# Side-chain changes in a minibinder against a bacterial OsmC-like protein

The helical site on this bacterial OsmC-like protein mixes small nonpolar side chains with aromatic rings, histidines and arginines. A binder must cover the nonpolar surface while accommodating charged and polar groups that are costly to strip of water.

Target sequence: MDEMLVEHEGGDRYRVRIRGHELVVDQPQDDGGEDAGPTPTELFVAGLASCVAFYAGRFLRRHGLPTEGLAVECGFAFAEDRPSRVGRVGIVVRLPAGVPEERRAALRAVVEHCTVHNSLRRPPEVAIELRG

Starting minibinder, 79 residues: GNEYLRKLGEKLSVEDLAEFIAMQFDIDASFEEIEEFVSRLRAEGGLSKEEMLRRFVNEFVDDDRTKRLALQMVREMFQ

A model of the two together, with the target as the first chain:
């Protein structure tokens, strides 16, 4: 099992350490935070958006196409009912020039089945233990 | 619940399905190699999409566990 560590730093701010990389999560000021980093929900959606980008970039490279200019635009909305959760994610993949029309169906299949998206379709088992 | 895989099997060409499988399992085959391999199989004649994909997996995957999983995905594409 791959591991990471999340440690409290004060208020709603937490530091995430993964394989020697670090990032900070927080809440916006309107929600009582210091806006020192994205929220946990924003990171959840960012994981999906970046996975889509990774698979798109990999597909382009496998086909000898440039990746410069590849970008992913992503928005999300909370569900209007309970429990509180992300209810909709919209993703637009902005492709570099020169991607042939005949390649687009395969590209769509590949990005729609990236690892994170697959994990949403077949959600992992989640186990939580309290120690202390 | 593999309705997505069945739809992919119906919608995509053999070359595109092999590409999809290669990316799902990190198979060491370029798209050019995939196209060449499929072209040779088409020249033989008489092979279904499923048979061509099974041959692709058997040719390009050395790891027994990865091969078994990829072949299972091929079966699910065509039920």
């Amino acid at each position: 099992m791959d591991e990471m560590l999340v440690e409290h730093e004060g208020g709603d701010r937490y530091r995430v350490r993964i394989r020697g990389h670090e990032l900070v999560v927080d809440q916006p000021q309107d929600d009582g935070g210091e806006d020192a980093g994205p929220t946990p929900t924003e990171l959840f959606v960012a994981g999906l958006a970046s996975c889509v980008a990774f698979y798109a970039g990999r597909f382009l490279r496998r086909h000898g196409l440039p990746t410069e200019g590849l970008a992913v635009e992503c928005g999300f909305a909370f569900a209007e009912d309970r429990p509180s959760r992300v209810g909709r994610v919209g993703i637009v993949v902005r492709l570099p020039a020169g991607v042939p029309e005949e390649r687009r169906a395969a590209l769509r299949a590949v990005v729609e089945h990236c690892t994170v998206h697959n994990s949403l379709r077949r959600p992992p088992e989640v186990a939580i233990e309290l120690r202390g | 619940g593999n309705e997505y895989l069945r739809k992919l099997g119906e919608k995509l060409s053999v070359e595109d399905l092999a590409e999809f499988i290669a990316m799902q399992f990190d198979i060491d085959a370029s798209f050019e190699e995939i196209e060449e391999f499929v072209s040779r199989l088409r020249a033989e004649g008489g092979l279904s999409k499923e048979e061509m994909l099974r041959r692709f997996v058997n040719e390009f995957v050395d790891d027994d566990r990865t091969k078994r999983l990829a072949l299972q995905m091929v079966r699910e594409m065509f039920q």

Every structure and binding outcome described here is computed rather than measured. Each step changes the incumbent, the best design so far, and is judged against it.

## Step 1: E19W

Binder E19, in helix 2, lies against target F59, R62 and H63, with a salt bridge to R62 and a hydrogen bond to H63. Computationally, the binder carrying E19W binds far less favorably than the incumbent and is set aside. The variant cannot be placed reliably on the target, so its contacts are unknown. The rigid indole may be too bulky here.

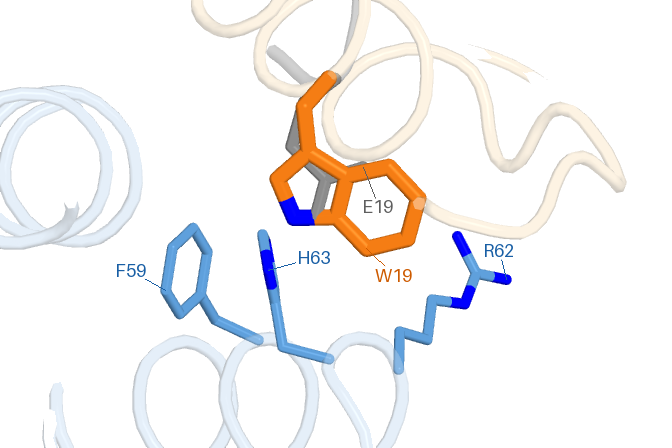
E19W, with the old side chain in gray, the new one in orange, and target F59, R62 and H63 in blue. The close-ups each come from a single predicted structure, whose polar contacts are dashed; the description keeps to bonds found in a majority of the models.

## Step 2: E19D

E19D shortens the same glutamate by one methylene and keeps its charge. This change is predicted to leave binding about as it is, and the incumbent stays. Aspartate retains the bonds to target R62 and H63 but loses the packing, suggesting that glutamate contributes mainly through its carboxylate.

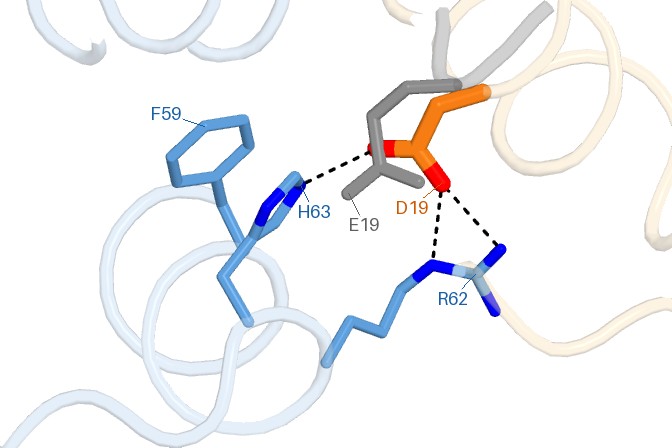
E19D beside target F59, R62 and H63.

## Step 3: L12F/E19W/F31N

This step combines E19W with changes to binder loop residue L12, which touches target A105, and to F31 in helix 3, which rests on target H63. Under L12F/E19W/F31N, predicted affinity falls sharply, and none of the changes is kept. No dependable binding geometry emerges. E19W alone suffices for such a loss, so the effects of the other two remain unknown.

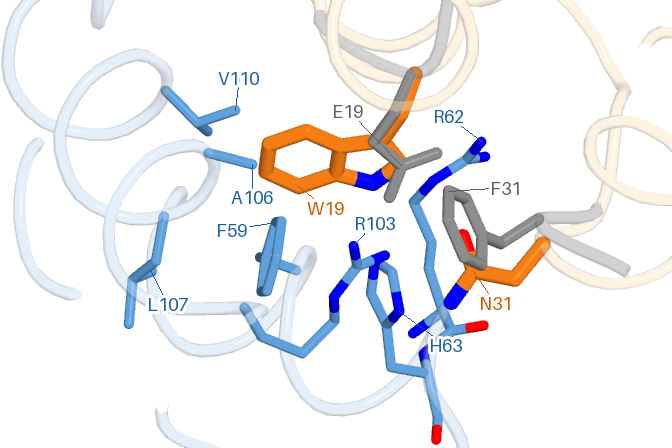
E19W and F31N, with the variant laid onto the earlier design's pose, near target F59, R62, H63, R103, A106, L107 and V110.

## Step 4: D16Y

Binder D16, in helix 2, forms a salt bridge with target R103 and contacts target A106. The D16Y variant is modelled to engage the target less strongly than the incumbent and is dropped. Tyrosine still meets A106 but has no charge to pair with R103, which probably accounts for the loss.

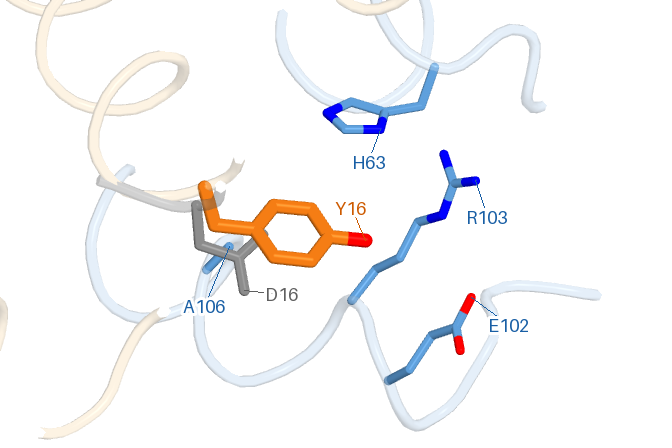
D16Y with target H63, E102, R103 and A106.

## Step 5: A22V

Binder A22, in helix 2, only grazes target R58 and R62. Computationally, the binder carrying A22V binds more favorably and becomes the incumbent. Valine makes only marginal contact with R62, so the contacts do not explain the gain.

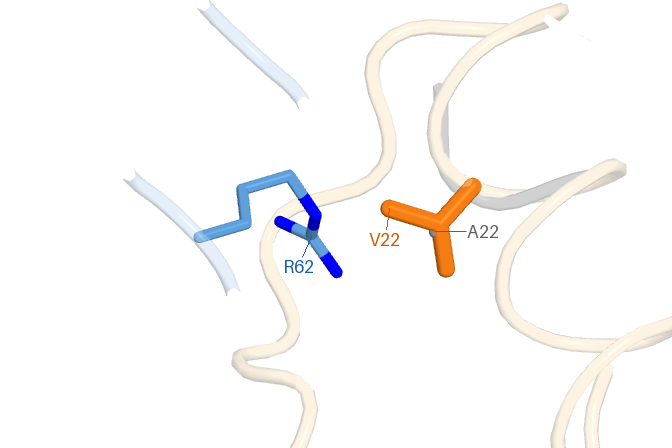
A22V next to target R62.

## Step 6: G1S/Y4E/E19D

The binder's terminal G1 has no persistent target contact, Y4 in helix 1 brushes target H113 and R121, and E19 sits against target F59, R62 and H63. Together, G1S/Y4E/E19D is predicted to strengthen binding, and all three changes carry forward.

Binder S1 remains free of the target, E4 forms a salt bridge with R121, and D19 keeps the polar bonds to R62 and H63. The new charge pair is a plausible contributor, since E19D alone made little difference earlier, but no variant isolates it.

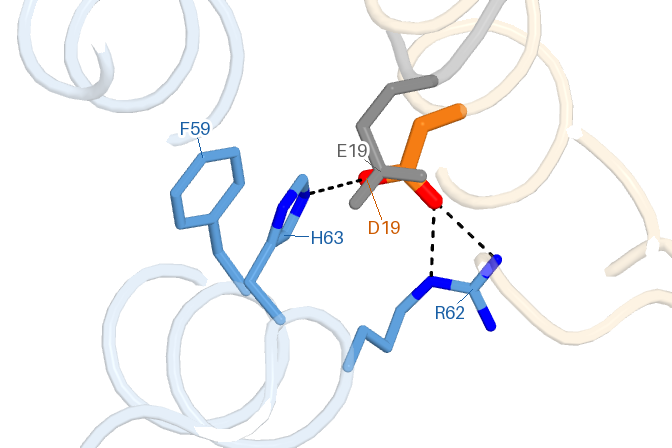
E19D, one of this step's changes, with target F59, R62 and H63.

## Step 7: D19M

D19M replaces the binder carboxylate that bonds to target R62 and H63 with a flexible, uncharged side chain. Under this change, predicted affinity goes up, and the variant becomes the incumbent.

Methionine lies against target F59, R62 and H63. Contacts around R62 also shift: it leaves binder M23 and gains a salt bridge with binder D26 and backbone hydrogen bonds with binder I27 and F31. Methionine may supply nonpolar packing without tryptophan's bulk, while freeing the arginine for other partners.

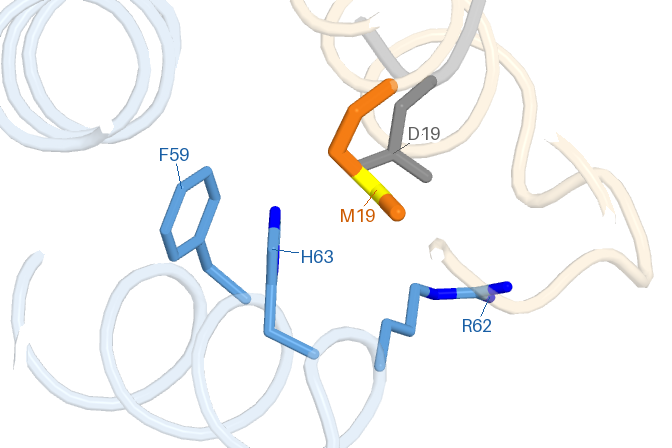
D19M among target F59, R62 and H63.

## Step 8: L12A/V22M/A29L

In the incumbent, L12 covers target A105 and A106, V22 now leans on target R62, and loop residue A29 makes a backbone hydrogen bond to that arginine. The L12A/V22M/A29L variant is predicted to engage the target far less strongly and is discarded.

Neither A12 nor M22 holds a lasting target contact, and L29 only skims R62, whose salt bridge moves from binder D26 to D28. Lost packing and a disturbed loop could both matter, but the blame cannot be assigned to one change.

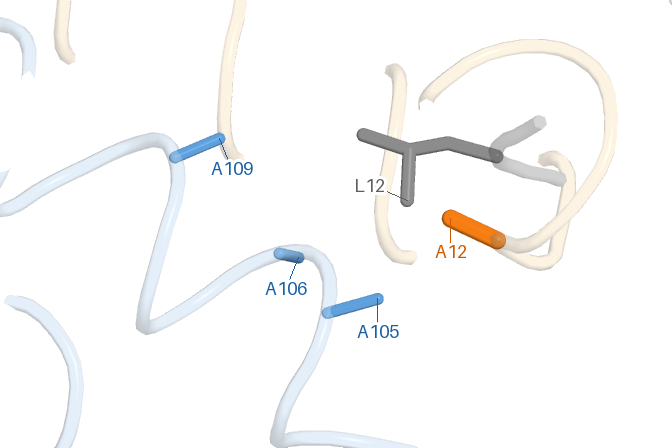
L12A opposite target A105, A106 and A109.

## Step 9: L8R

Binder L8, in helix 1, rests on target A109. Computationally, the binder carrying L8R binds less favorably than the incumbent, so leucine stays. Arginine still contacts A109, so contacts alone do not explain the loss. A positive charge may be costly beside this nonpolar patch.

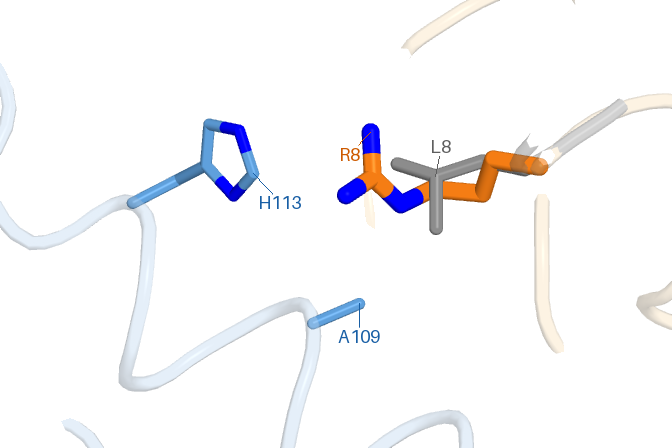
L8R near target A109 and H113.

## Step 10: F20A

Binder F20, in helix 2, spans target A109, V110 and H113. F20A is predicted to weaken binding greatly and is not kept. Alanine scarcely reaches V110, and binder Q24 loses its hydrogen bond to the H113 backbone. The ring probably both buries this surface and steadies the neighboring contact.

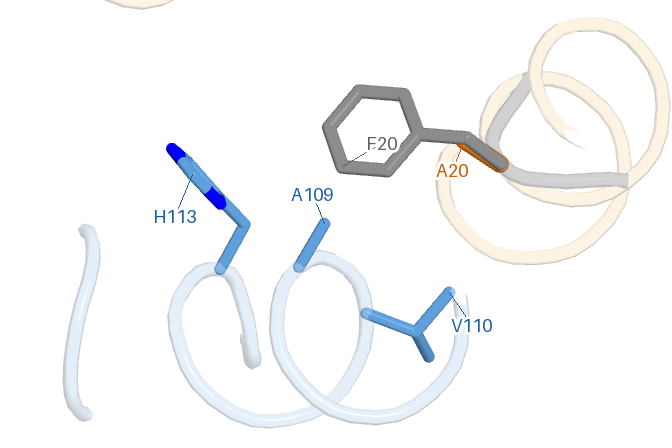
F20A with target A109, V110 and H113.

## Step 11: L8I

L8I exchanges the binder leucine on target A109 for its beta-branched isomer. Under L8I, computed affinity holds roughly steady, and the incumbent remains. Isoleucine keeps the A109 contact. Taken with L8R, this suggests that nonpolar character matters more here than exact shape.

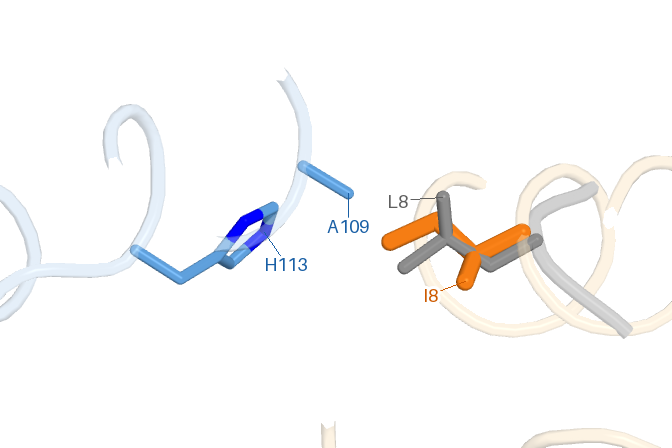
L8I near target A109 and H113.

## Step 12: A29V

Binder A29 hydrogen-bonds through its backbone to target R62. The A29V variant is expected to engage the target about as strongly as the incumbent and is not adopted.

Valine touches R62 only lightly, while binder V22 gains a backbone hydrogen bond to it. Farther away, binder E4 settles against target H113 but also approaches the like charge of target E112. These gains and losses may cancel.

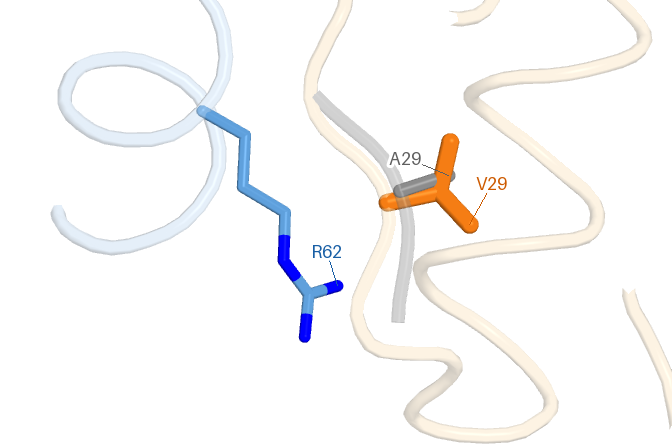
A29V beside target R62.

## Step 13: Q24M

Binder Q24, in helix 2, hydrogen-bonds to target N118 and the backbone of target H113. Computationally, the binder carrying Q24M binds comparably to the incumbent, and glutamine stays. Methionine instead nestles against target Y55, V110 and H113, and this packing apparently offsets the lost hydrogen bonds.

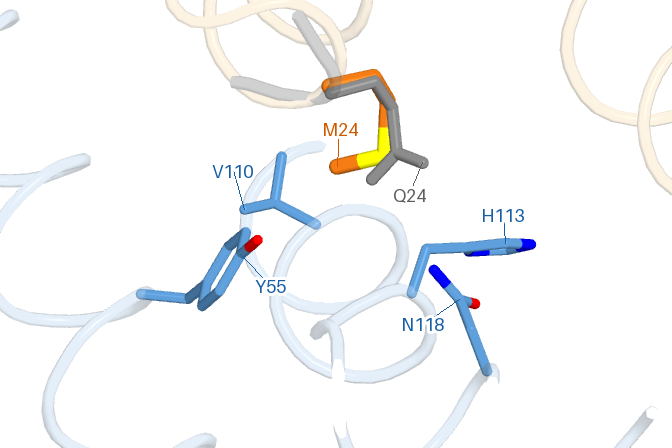
Q24M with target Y55, V110, H113 and N118.

## Step 14: M19Q

Binder M19 contacts target F59, R62 and H63, and M19Q substitutes a polar side chain of similar length. The change is predicted to weaken binding greatly, so methionine is retained.

Glutamine still meets F59 and H63 but no longer R62, and the backbone hydrogen bond between that arginine and binder F31 disappears. A neutral amide may suit R62 poorly because it offers neither an acid's charge nor methionine's nonpolar surface.

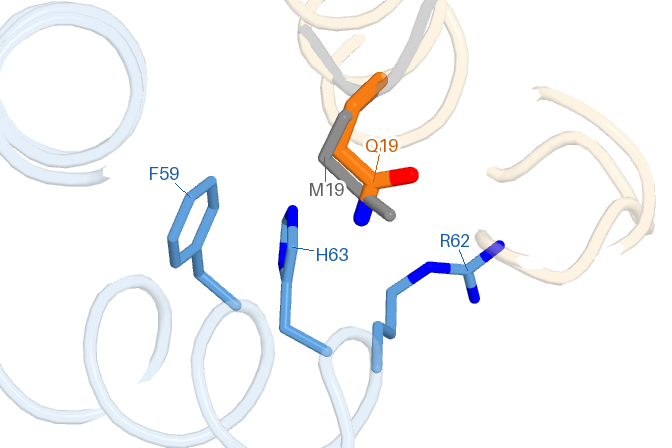
M19Q among target F59, R62 and H63.

## Step 15: K11E

Binder K11, in helix 1, makes glancing contact with target A105. Under K11E, predicted affinity is essentially unchanged, and lysine stays. Glutamate finds no consistent target partner, so the position is probably too peripheral for the charge reversal to matter.

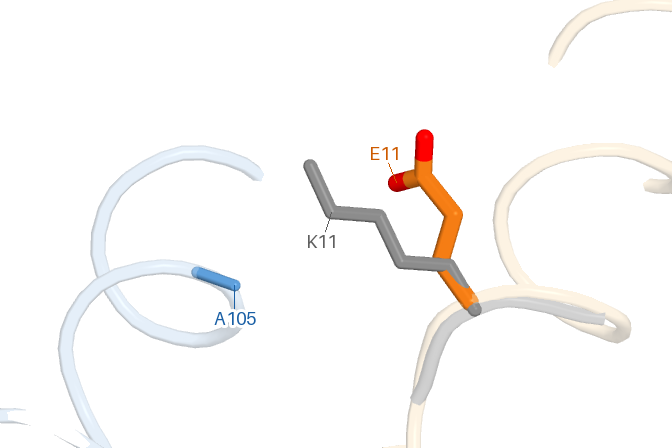
K11E and target A105.

## Step 16: L71F

Binder L71, in helix 5, has no sustained contact with the target. The L71F variant is modelled to engage the target about as strongly as the incumbent and is not carried forward. Phenylalanine also stays out of the interface, which likely explains the result.

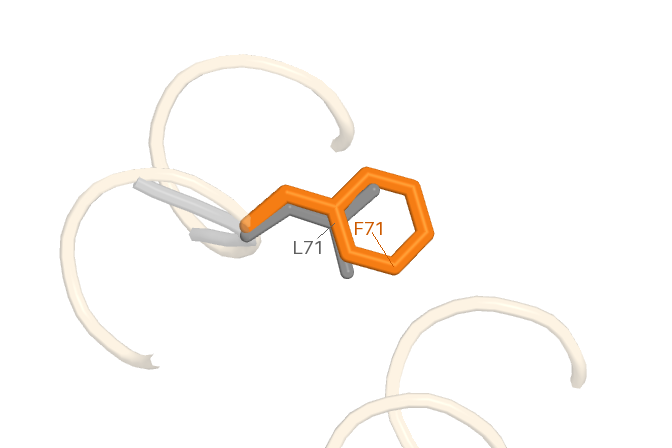
L71F, with no target residue close enough to be drawn.

## The final design

The best design overall comes from step 7 and differs from the start by G1S/Y4E/E19M/A22V. It is predicted to bind far better than the starting design, and its interface is modelled with confidence.

Final sequence: SNEELRKLGEKLSVEDLAMFIVMQFDIDASFEEIEEFVSRLRAEGGLSKEEMLRRFVNEFVDDDRTKRLALQMVREMFQ

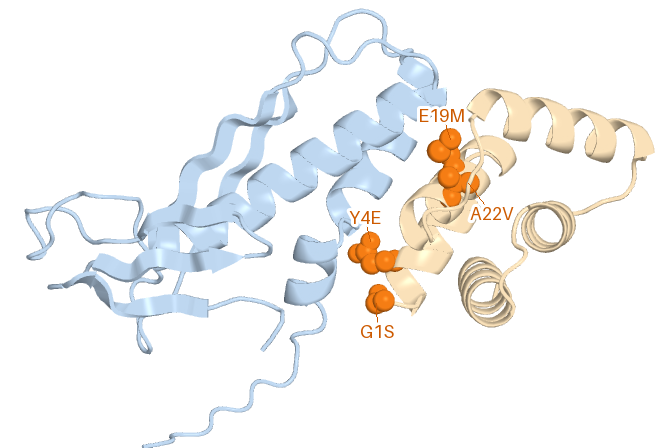
The final complex, with the target in pale blue, the binder in pale orange, and side chains that differ from the start as orange spheres.

## What this target wants from a binder

The predictions favor an interface built on binder helix 2, with a nonpolar center. A large ring at F20 covers target A109, V110 and H113, while binder M23 meets target Y55, R58, F59 and V110. Methionine is the preferred residue of those tried at binder position 19, against target F59, R62 and H63, although acids are tolerated. Leucine or isoleucine at binder position 8, together with L12, extends the packing over the target's alanines.

Around this center, the favored design pairs acids with arginines: binder D16 with target R103, binder D26 with target R58 and R62, and binder E4 with target R121. Of these, only D16 is tested alone. The backbones of binder I27, A29 and F31 also hold R62. Valine is favored over alanine at binder position 22, and position 24 accepts either glutamine's hydrogen bonds or methionine's packing.

In the binder, the predictions argue against tryptophan or glutamine at 19, shrinking F20 to alanine, trading the acid at 16 for tyrosine, arginine at 8, and the combination L12A/V22M/A29L.